# Fitting an antibody to an S1 motif protein

How do you grip a surface where oily side chains lie right beside charged ones? A binder has to cover the former without leaving the latter buried and unpaired. That is the problem posed by this site on an S1 motif domain-containing protein from Actinomycetes, and our binder is an antibody Fv. All the structures here are models, so every effect on binding is a prediction and not a measurement.

The target: MSEQTLAAGDVITATVTKAVPFGVLVECAGVPGLVRGMAADPGVELRVRVVEYDAAQQRFSATRE

The starting antibody: VH: QVQLQESGPGLVEPSGTLSLTCAVSGGSVSGWYFLTWVRQTPGTGLEWIGEILSDIGANYNPSLKSRVTISVDKSKNQFSLKLSSVIAADTAAYYCARAKSISSYFAYWGQGTLVTVSS VL: DIQMTQSPSSLSASVGDRVSITCRASQNIKKSLNWYQQKPGKAPKLLINAASKLQSGVPSRVSGSGSGTDFTLTISSLQSEDFATYYCQQDFGFLITFGQGTKVEIK

Predicted complex (target, then binder):
Amino acid sequence: MSEQTLAAGDVITATVTKAVPFGVLVECAGVPGLVRGMAADPGVELRVRVVEYDAAQQRFSATRE
Amino acid sequence: QVQLQESGPGLVEPSGTLSLTCAVSGGSVSGWYFLTWVRQTPGTGLEWIGEILSDIGANYNPSLKSRVTISVDKSKNQFSLKLSSVIAADTAAYYCARAKSISSYFAYWGQGTLVTVSS
Amino acid sequence: DIQMTQSPSSLSASVGDRVSITCRASQNIKKSLNWYQQKPGKAPKLLINAASKLQSGVPSRVSGSGSGTDFTLTISSLQSEDFATYYCQQDFGFLITFGQGTKVEIK
């Protein structure tokens, strides 16, 4: 179910998959993303605003809502 | 099907640099999958050395951080481990591994290569 | 560091036995717990991720359960190919850590 296209400004619910020193890695409907500069445990659901979607790499960046 | 294979010298002198390469086939080192090194001794078990996510960054075991570098060679579809200033305790079997998602559970493993640190 | 402690360190069992291996984390890791099987001279083989998600090709007699700090790998009817060493591994934090292993030997 990963045919959905994300766009900058979208507000979505993403699940944290891994904490890293530079933020958290998340996933929304199979599309991976990065939320920089925050900490959260794996499994936590976050409301995030998409900053950029990279269609070529099928990944996004986001910030907390 | 993703396959991983370690290569490099099996013998390293004390205080030298351990240098290993993992060749990847059936997948790309540029993808968003953690590329990982793990080592193992019969007495101490499995120890995670570190991981790299292509153009994002690397993440290292704090006990090794000052001596370890993991890097990616996109043109050869390989990633590597360098461990400097080696000591006898660095003698181990070294494995490269990869997750199949943006997490650190390792679905794909190389066969492993023994590296001995001896004078 | 999140320490992972397995119990028992070894066990002896016969084909057909039900065996359970436990793994305890030093802090709450939710469901971020993975299980591997390793045979001598071979790389570890992933059996289970996220505490209970069985990997493709792993027989249904293998199951995982638990959350938080206490996790169990169960083999409901041991077969000859199940004699191996089993490791748990957490991927909750930055530092990835493994349990010390549980060797399952033939009685």

Numbering runs sequentially along each chain. Antibody residues are labelled heavy-chain or light-chain, and unlabelled residues belong to the target.

The target's strands present V20, L25, P32 and L34, alongside positively charged K18, R36 and R59. Its loops add P21, F22, D41, P42 and Q57. Each trial mutates the best design so far and is compared with it.

## Trial 1

We begin with heavy-chain L53I and I56E, plus light-chain F94I. The modelled interface improves, and we keep all three.

In CDR-H2, heavy-chain I53 touches L25 as the leucine did. Heavy-chain I56 lay against F22, whereas the glutamate rests on L34 and forms a salt bridge with R36. In CDR-L3, light-chain I94 still covers A19, V20 and P21, and both it and light-chain G93 gain backbone hydrogen bonds to K18, while heavy-chain S104 loses its bond to that lysine. The new polar pairings plausibly help, but we cannot divide the credit.

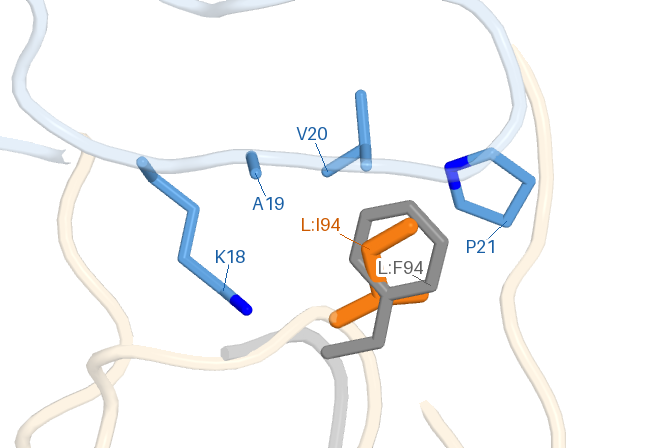
Light-chain F94I beside K18, A19, V20 and P21, with the old side chain gray, the new one orange and target residues blue. Each close-up shows one of several predicted models, with close polar atoms joined by dashes; a bond that most other predictions lack is treated as absent in the text.

## Trial 2

Next come heavy-chain F34Y, E56Y and I102L. The design ranks far worse, and we drop it.

No reliable pose emerges, so we can only consider what was disturbed. Heavy-chain F34 sat against K18, V20 and L25, heavy-chain E56 paired with R36, and heavy-chain I102 covered T17, L25, V26 and P32. The added hydroxyl, the missing charge or the shifted branch could each be responsible.

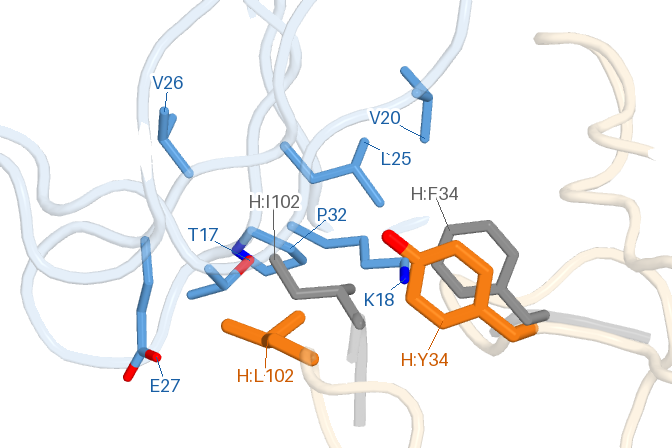
Heavy-chain I102L and F34Y, with T17, K18, V20, L25 and P32 among the target residues.

## Trial 3

With heavy-chain F34P and S104A, the modelled interface deteriorates sharply, and neither is retained.

Both original residues touched K18, and the mutant cannot be placed with confidence. Proline removes the aromatic ring and constrains the backbone, which makes it the likelier culprit, though this pair does not isolate it.

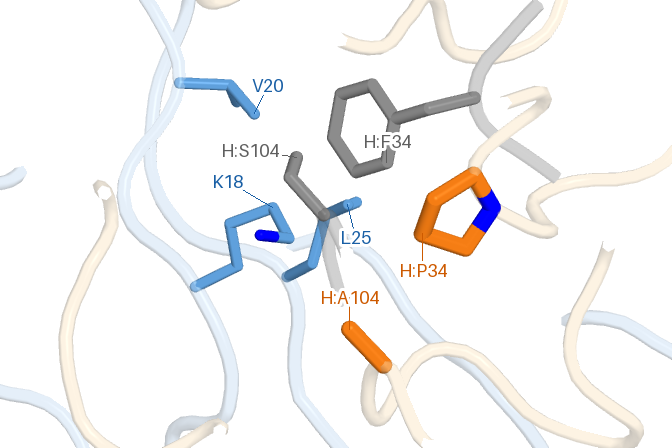
Heavy-chain F34P and S104A near K18, V20 and L25.

## Trial 4

Heavy-chain S30D, in CDR-H1, is predicted to strengthen binding and joins the best design so far.

The serine only grazed Q57 and R59. Aspartate hydrogen-bonds to Q57 and engages R59 through both a salt bridge and a backbone hydrogen bond. A short acidic side chain appears well matched to this polar, positive edge.

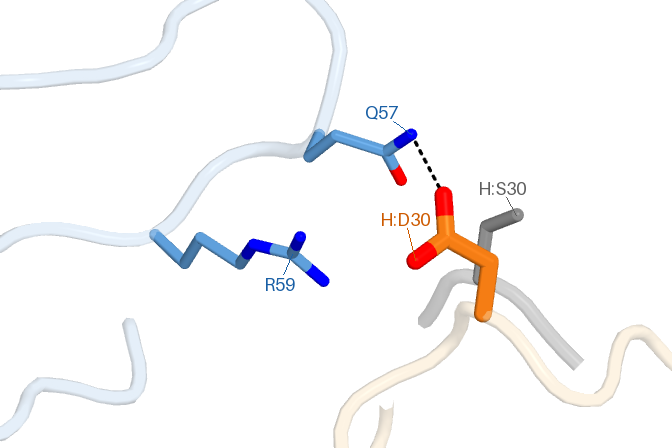
Heavy-chain S30D beside Q57 and R59.

## Trial 5

Now we lengthen that side chain with heavy-chain D30E. The result is inferior by the score, so aspartate stays.

Glutamate has the same charge but merely brushes Q57 and R59, suggesting that its extra methylene misplaces the carboxylate. Other contacts vanish too: heavy-chain I53 with F22, heavy-chain S103 with the T17 backbone, and heavy-chain S104 with K18.

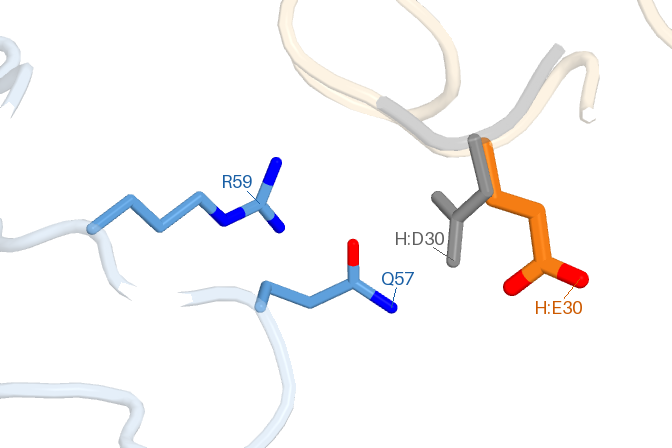
Heavy-chain D30E beside Q57 and R59.

## Trial 6

Heavy-chain W32L, also in CDR-H1, ranks better and is carried forward.

Tryptophan lay across P32, G33, L34 and R59. Leucine gives up L34 but reaches L25. The charge pairs rearrange as well: heavy-chain E56 gains a salt bridge with R59, heavy-chain D30 loses its bonds to that arginine, and heavy-chain E51 loses its salt bridge with K18. Perhaps the smaller side chain fits this nonpolar patch well enough to offset those losses.

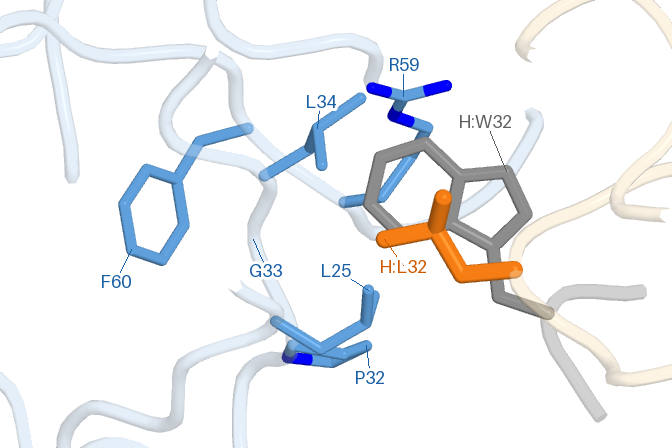
Heavy-chain W32L among L25, P32, G33, L34 and R59.

## Trial 7

In CDR-H3 we try heavy-chain I102V and S104A. The pair is superior by the score, and both stay.

Valine preserves the isoleucine's backbone hydrogen bond to T17 and its packing against T17, L25 and P32. Alanine touches K18 as serine did. Meanwhile, heavy-chain L32 picks up L34. Trimming the loop's side chains may let the surfaces settle together, although the contacts change too little to say. The alanine's presence here also points to proline as the trouble in trial 3.

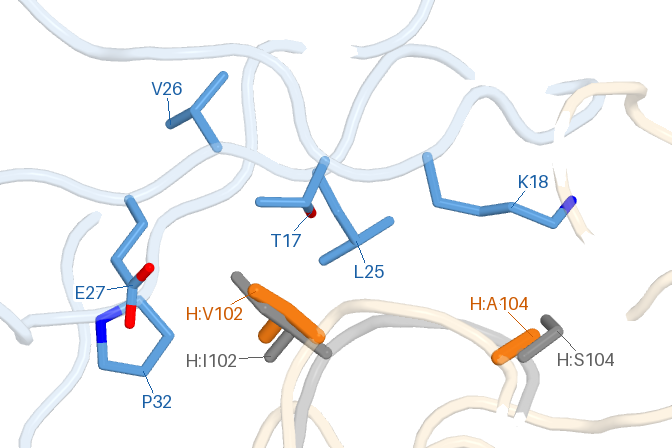
Heavy-chain I102V and S104A near T17, K18, L25 and P32.

## Trial 8

Heavy-chain A58G and light-chain I94L together are predicted to weaken binding greatly, and we discard them.

The model finds no convincing pose. Heavy-chain A58 only skimmed P21 and F22, but glycine could loosen CDR-H2. Light-chain I94 bonded to K18 and covered A19 through P21, a fit that leucine's different branching might spoil. Either explanation remains possible.

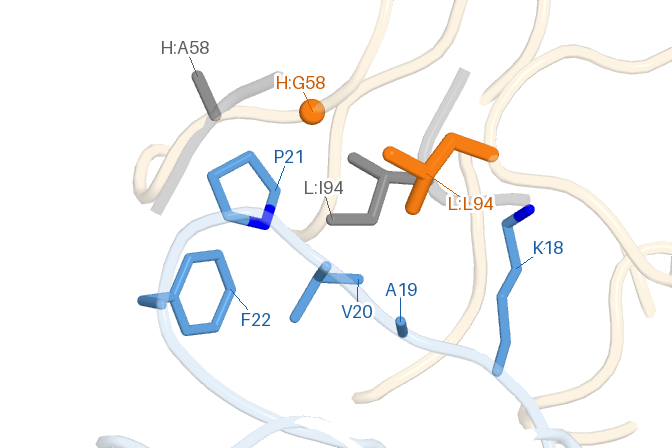
Light-chain I94L and heavy-chain A58G near K18, A19, V20, P21 and F22.

## Trial 9

Heavy-chain F34W, on its own, ranks far worse. Phenylalanine remains.

Its ring nestled against K18, V20 and L25, and with tryptophan there is no dependable pose. Taken with the tyrosine and proline designs, which carried other mutations, this suggests a space closely matched to phenylalanine's size and shape.

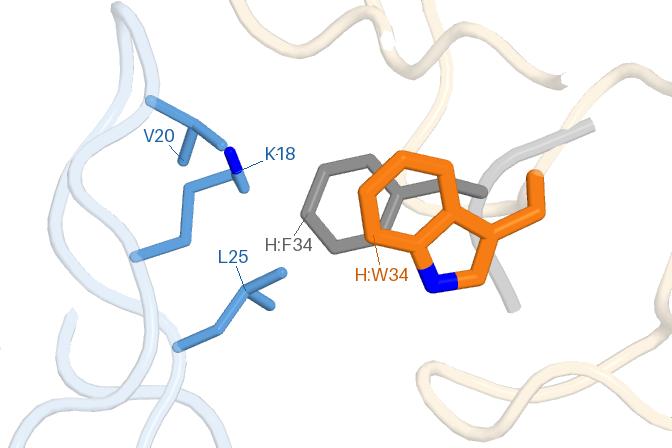
Heavy-chain F34W beside K18, V20 and L25.

## Trial 10

We combine heavy-chain V102I with light-chain D91W and I94Y. The modelled interface deteriorates markedly, and the set is dropped.

Heavy-chain I102 lacks the valine's P32 contact and its hydrogen bond to T17. Light-chain D91 rested against K18, while tryptophan makes a backbone hydrogen bond there but removes a nearby negative charge. Light-chain Y94 retains the packing and loses its K18 bond. Heavy-chain L32 also leaves L25 and L34, and heavy-chain A104 leaves K18. The combined bulk may be prying the surfaces apart.

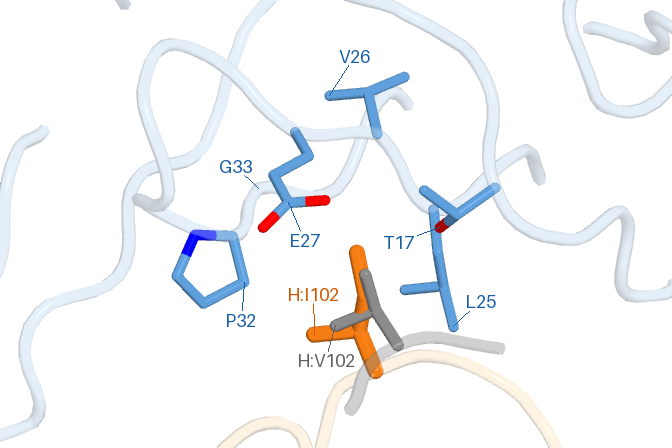
Heavy-chain V102I near T17, L25, V26 and P32.

## Trial 11

Heavy-chain E56D, N59R and S103D give a design that is far inferior by the score, so we keep none of them.

No trustworthy pose is found. Heavy-chain E56 had been pairing with R36 and R59 while lying against F22 and L34, and aspartate may be too short for that job. However, arginine also adds bulk and charge where heavy-chain N59 met P21, and an acid replaces heavy-chain S103 at the fringe of T17. The cause is unresolved.

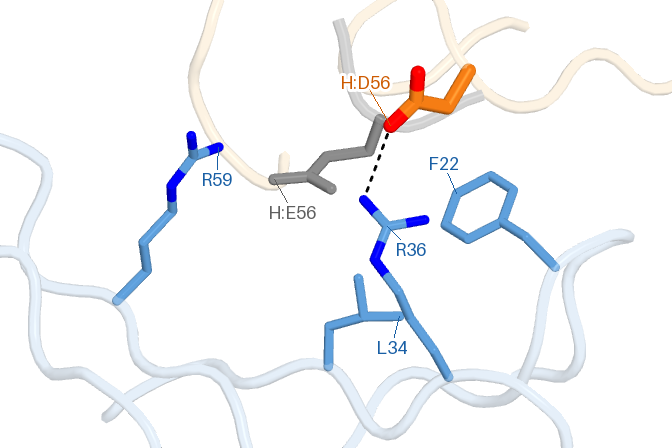
Heavy-chain E56D among F22, L34, R36 and R59.

## Trial 12

Light-chain F92A is predicted to weaken binding substantially and is not adopted.

The phenylalanine lay against D41 and P42. Without it the antibody docks differently, with the alanine's backbone hydrogen-bonded to that of G37. We can infer that the ring helps set the antibody's orientation on this target loop.

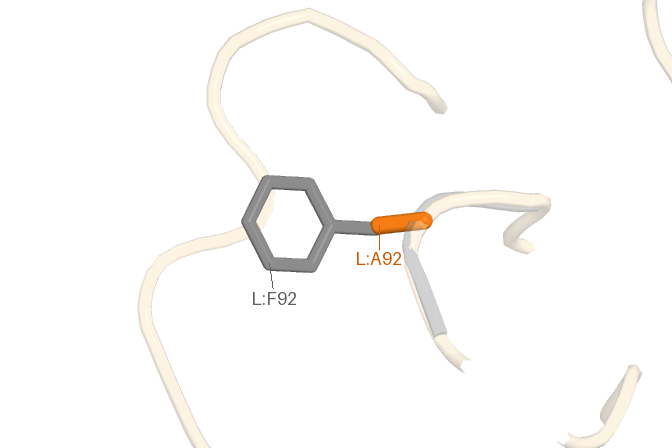
Light-chain F92A, with the old binder laid onto the new pose and no target residue close enough to draw.

## Trial 13

Light-chain I94Y, this time alone, ranks worse, and isoleucine stays.

Tyrosine still covers A19, V20 and P21 but lacks the backbone hydrogen bond to K18, just as the starting phenylalanine did. An aromatic ring may hold the backbone away from the lysine. The setback is smaller than in trial 10, so the other mutations there probably added to the damage.

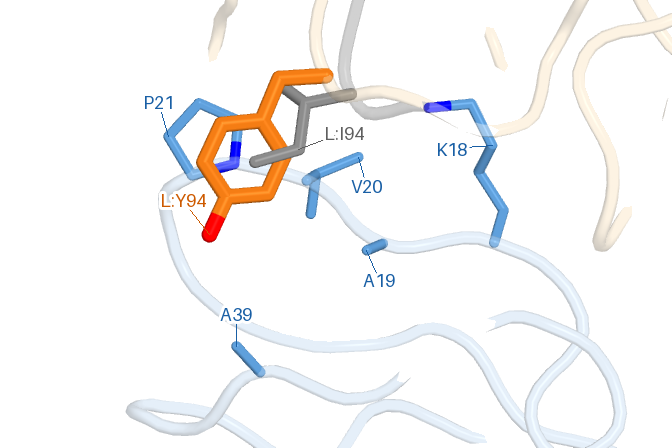
Light-chain I94Y near K18, A19, V20, P21 and A39.

## Trial 14

Here we make heavy-chain D30E and S103R, along with light-chain S32L. The modelled interface improves, and this becomes the best design so far.

Heavy-chain E30 gives up the hydrogen bond to Q57, and heavy-chain R103 only grazes T17, as serine did. In CDR-L1, light-chain L32 packs against P42, which serine scarcely reached. That nonpolar contact is the most visible gain, though it is not isolated. Why is heavy-chain D30E tolerated now? The aspartate's bonds to R59 were already gone after trial 6, so there may be less to lose.

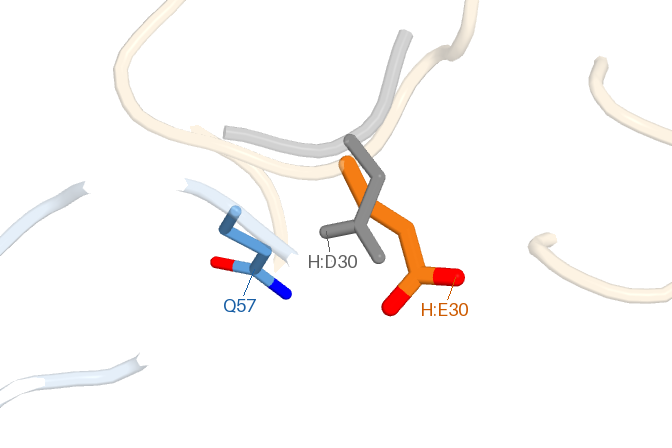
Heavy-chain D30E beside Q57.

## Trial 15

Heavy-chain L32D with light-chain I94Q ranks far worse, and both are set aside.

The antibody shifts to another pose. Heavy-chain D32 abandons the patch around L25, P32 and L34 to touch F22 and pair with R36. Light-chain Q94 keeps the K18 bond and adds one to the A19 backbone, but loses the packing along A19 through P21. The new polar bonds apparently cannot replace the nonpolar cover.

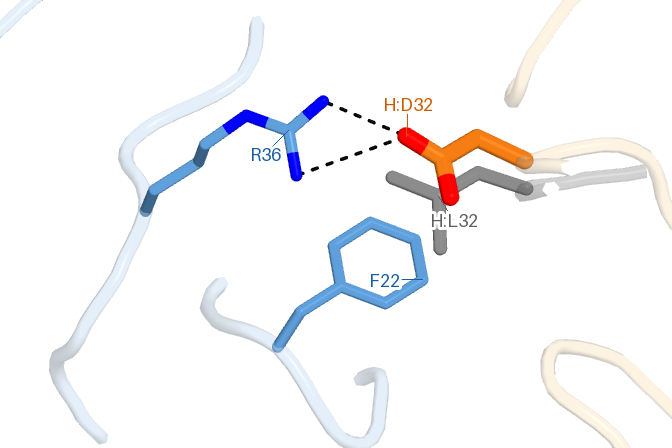
Heavy-chain L32D near F22 and R36, with the old binder laid onto the new pose.

## What this target wants

The best design overall comes from trial 14. It ranks far better than the start, with a confidently predicted interface. It carries heavy-chain S30E, W32L, L53I, I56E, I102V, S103R and S104A, and light-chain S32L and F94I.

Its sequence: VH: QVQLQESGPGLVEPSGTLSLTCAVSGGSVEGLYFLTWVRQTPGTGLEWIGEIISDEGANYNPSLKSRVTISVDKSKNQFSLKLSSVIAADTAAYYCARAKSVRAYFAYWGQGTLVTVSS VL: DIQMTQSPSSLSASVGDRVSITCRASQNIKKLLNWYQQKPGKAPKLLINAASKLQSGVPSRVSGSGSGTDFTLTISSLQSEDFATYYCQQDFGILITFGQGTKVEIK

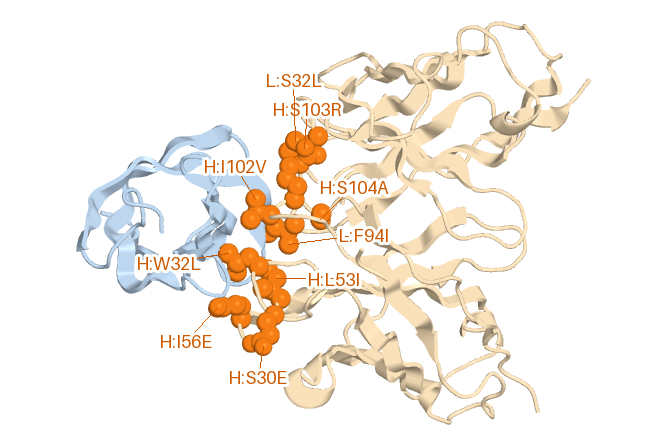
The final complex, with the target pale blue, the binder pale orange and side chains that differ from the start as orange spheres.

The predictions favor a closely fitted nonpolar centre. Heavy-chain F34 sits against K18, V20 and L25, with compact aliphatic residues at heavy-chain 32, 53 and 102 sharing L25. Light-chain I94 covers A19 through P21, while its backbone and that of light-chain G93 bond to K18, beside a small heavy-chain A104.

At the edges, they favor a glutamate at heavy-chain 56 that reaches R36 and R59, and an aromatic light-chain F92 against D41 and P42, with light-chain L32 alongside. The preference at heavy-chain 30 depends on its surroundings.

They argue against enlarging heavy-chain F34, stripping the ring from light-chain F92 or putting tyrosine at light-chain 94. They also disfavor making heavy-chain 32 and light-chain 94 polar together, even when that creates new bonds.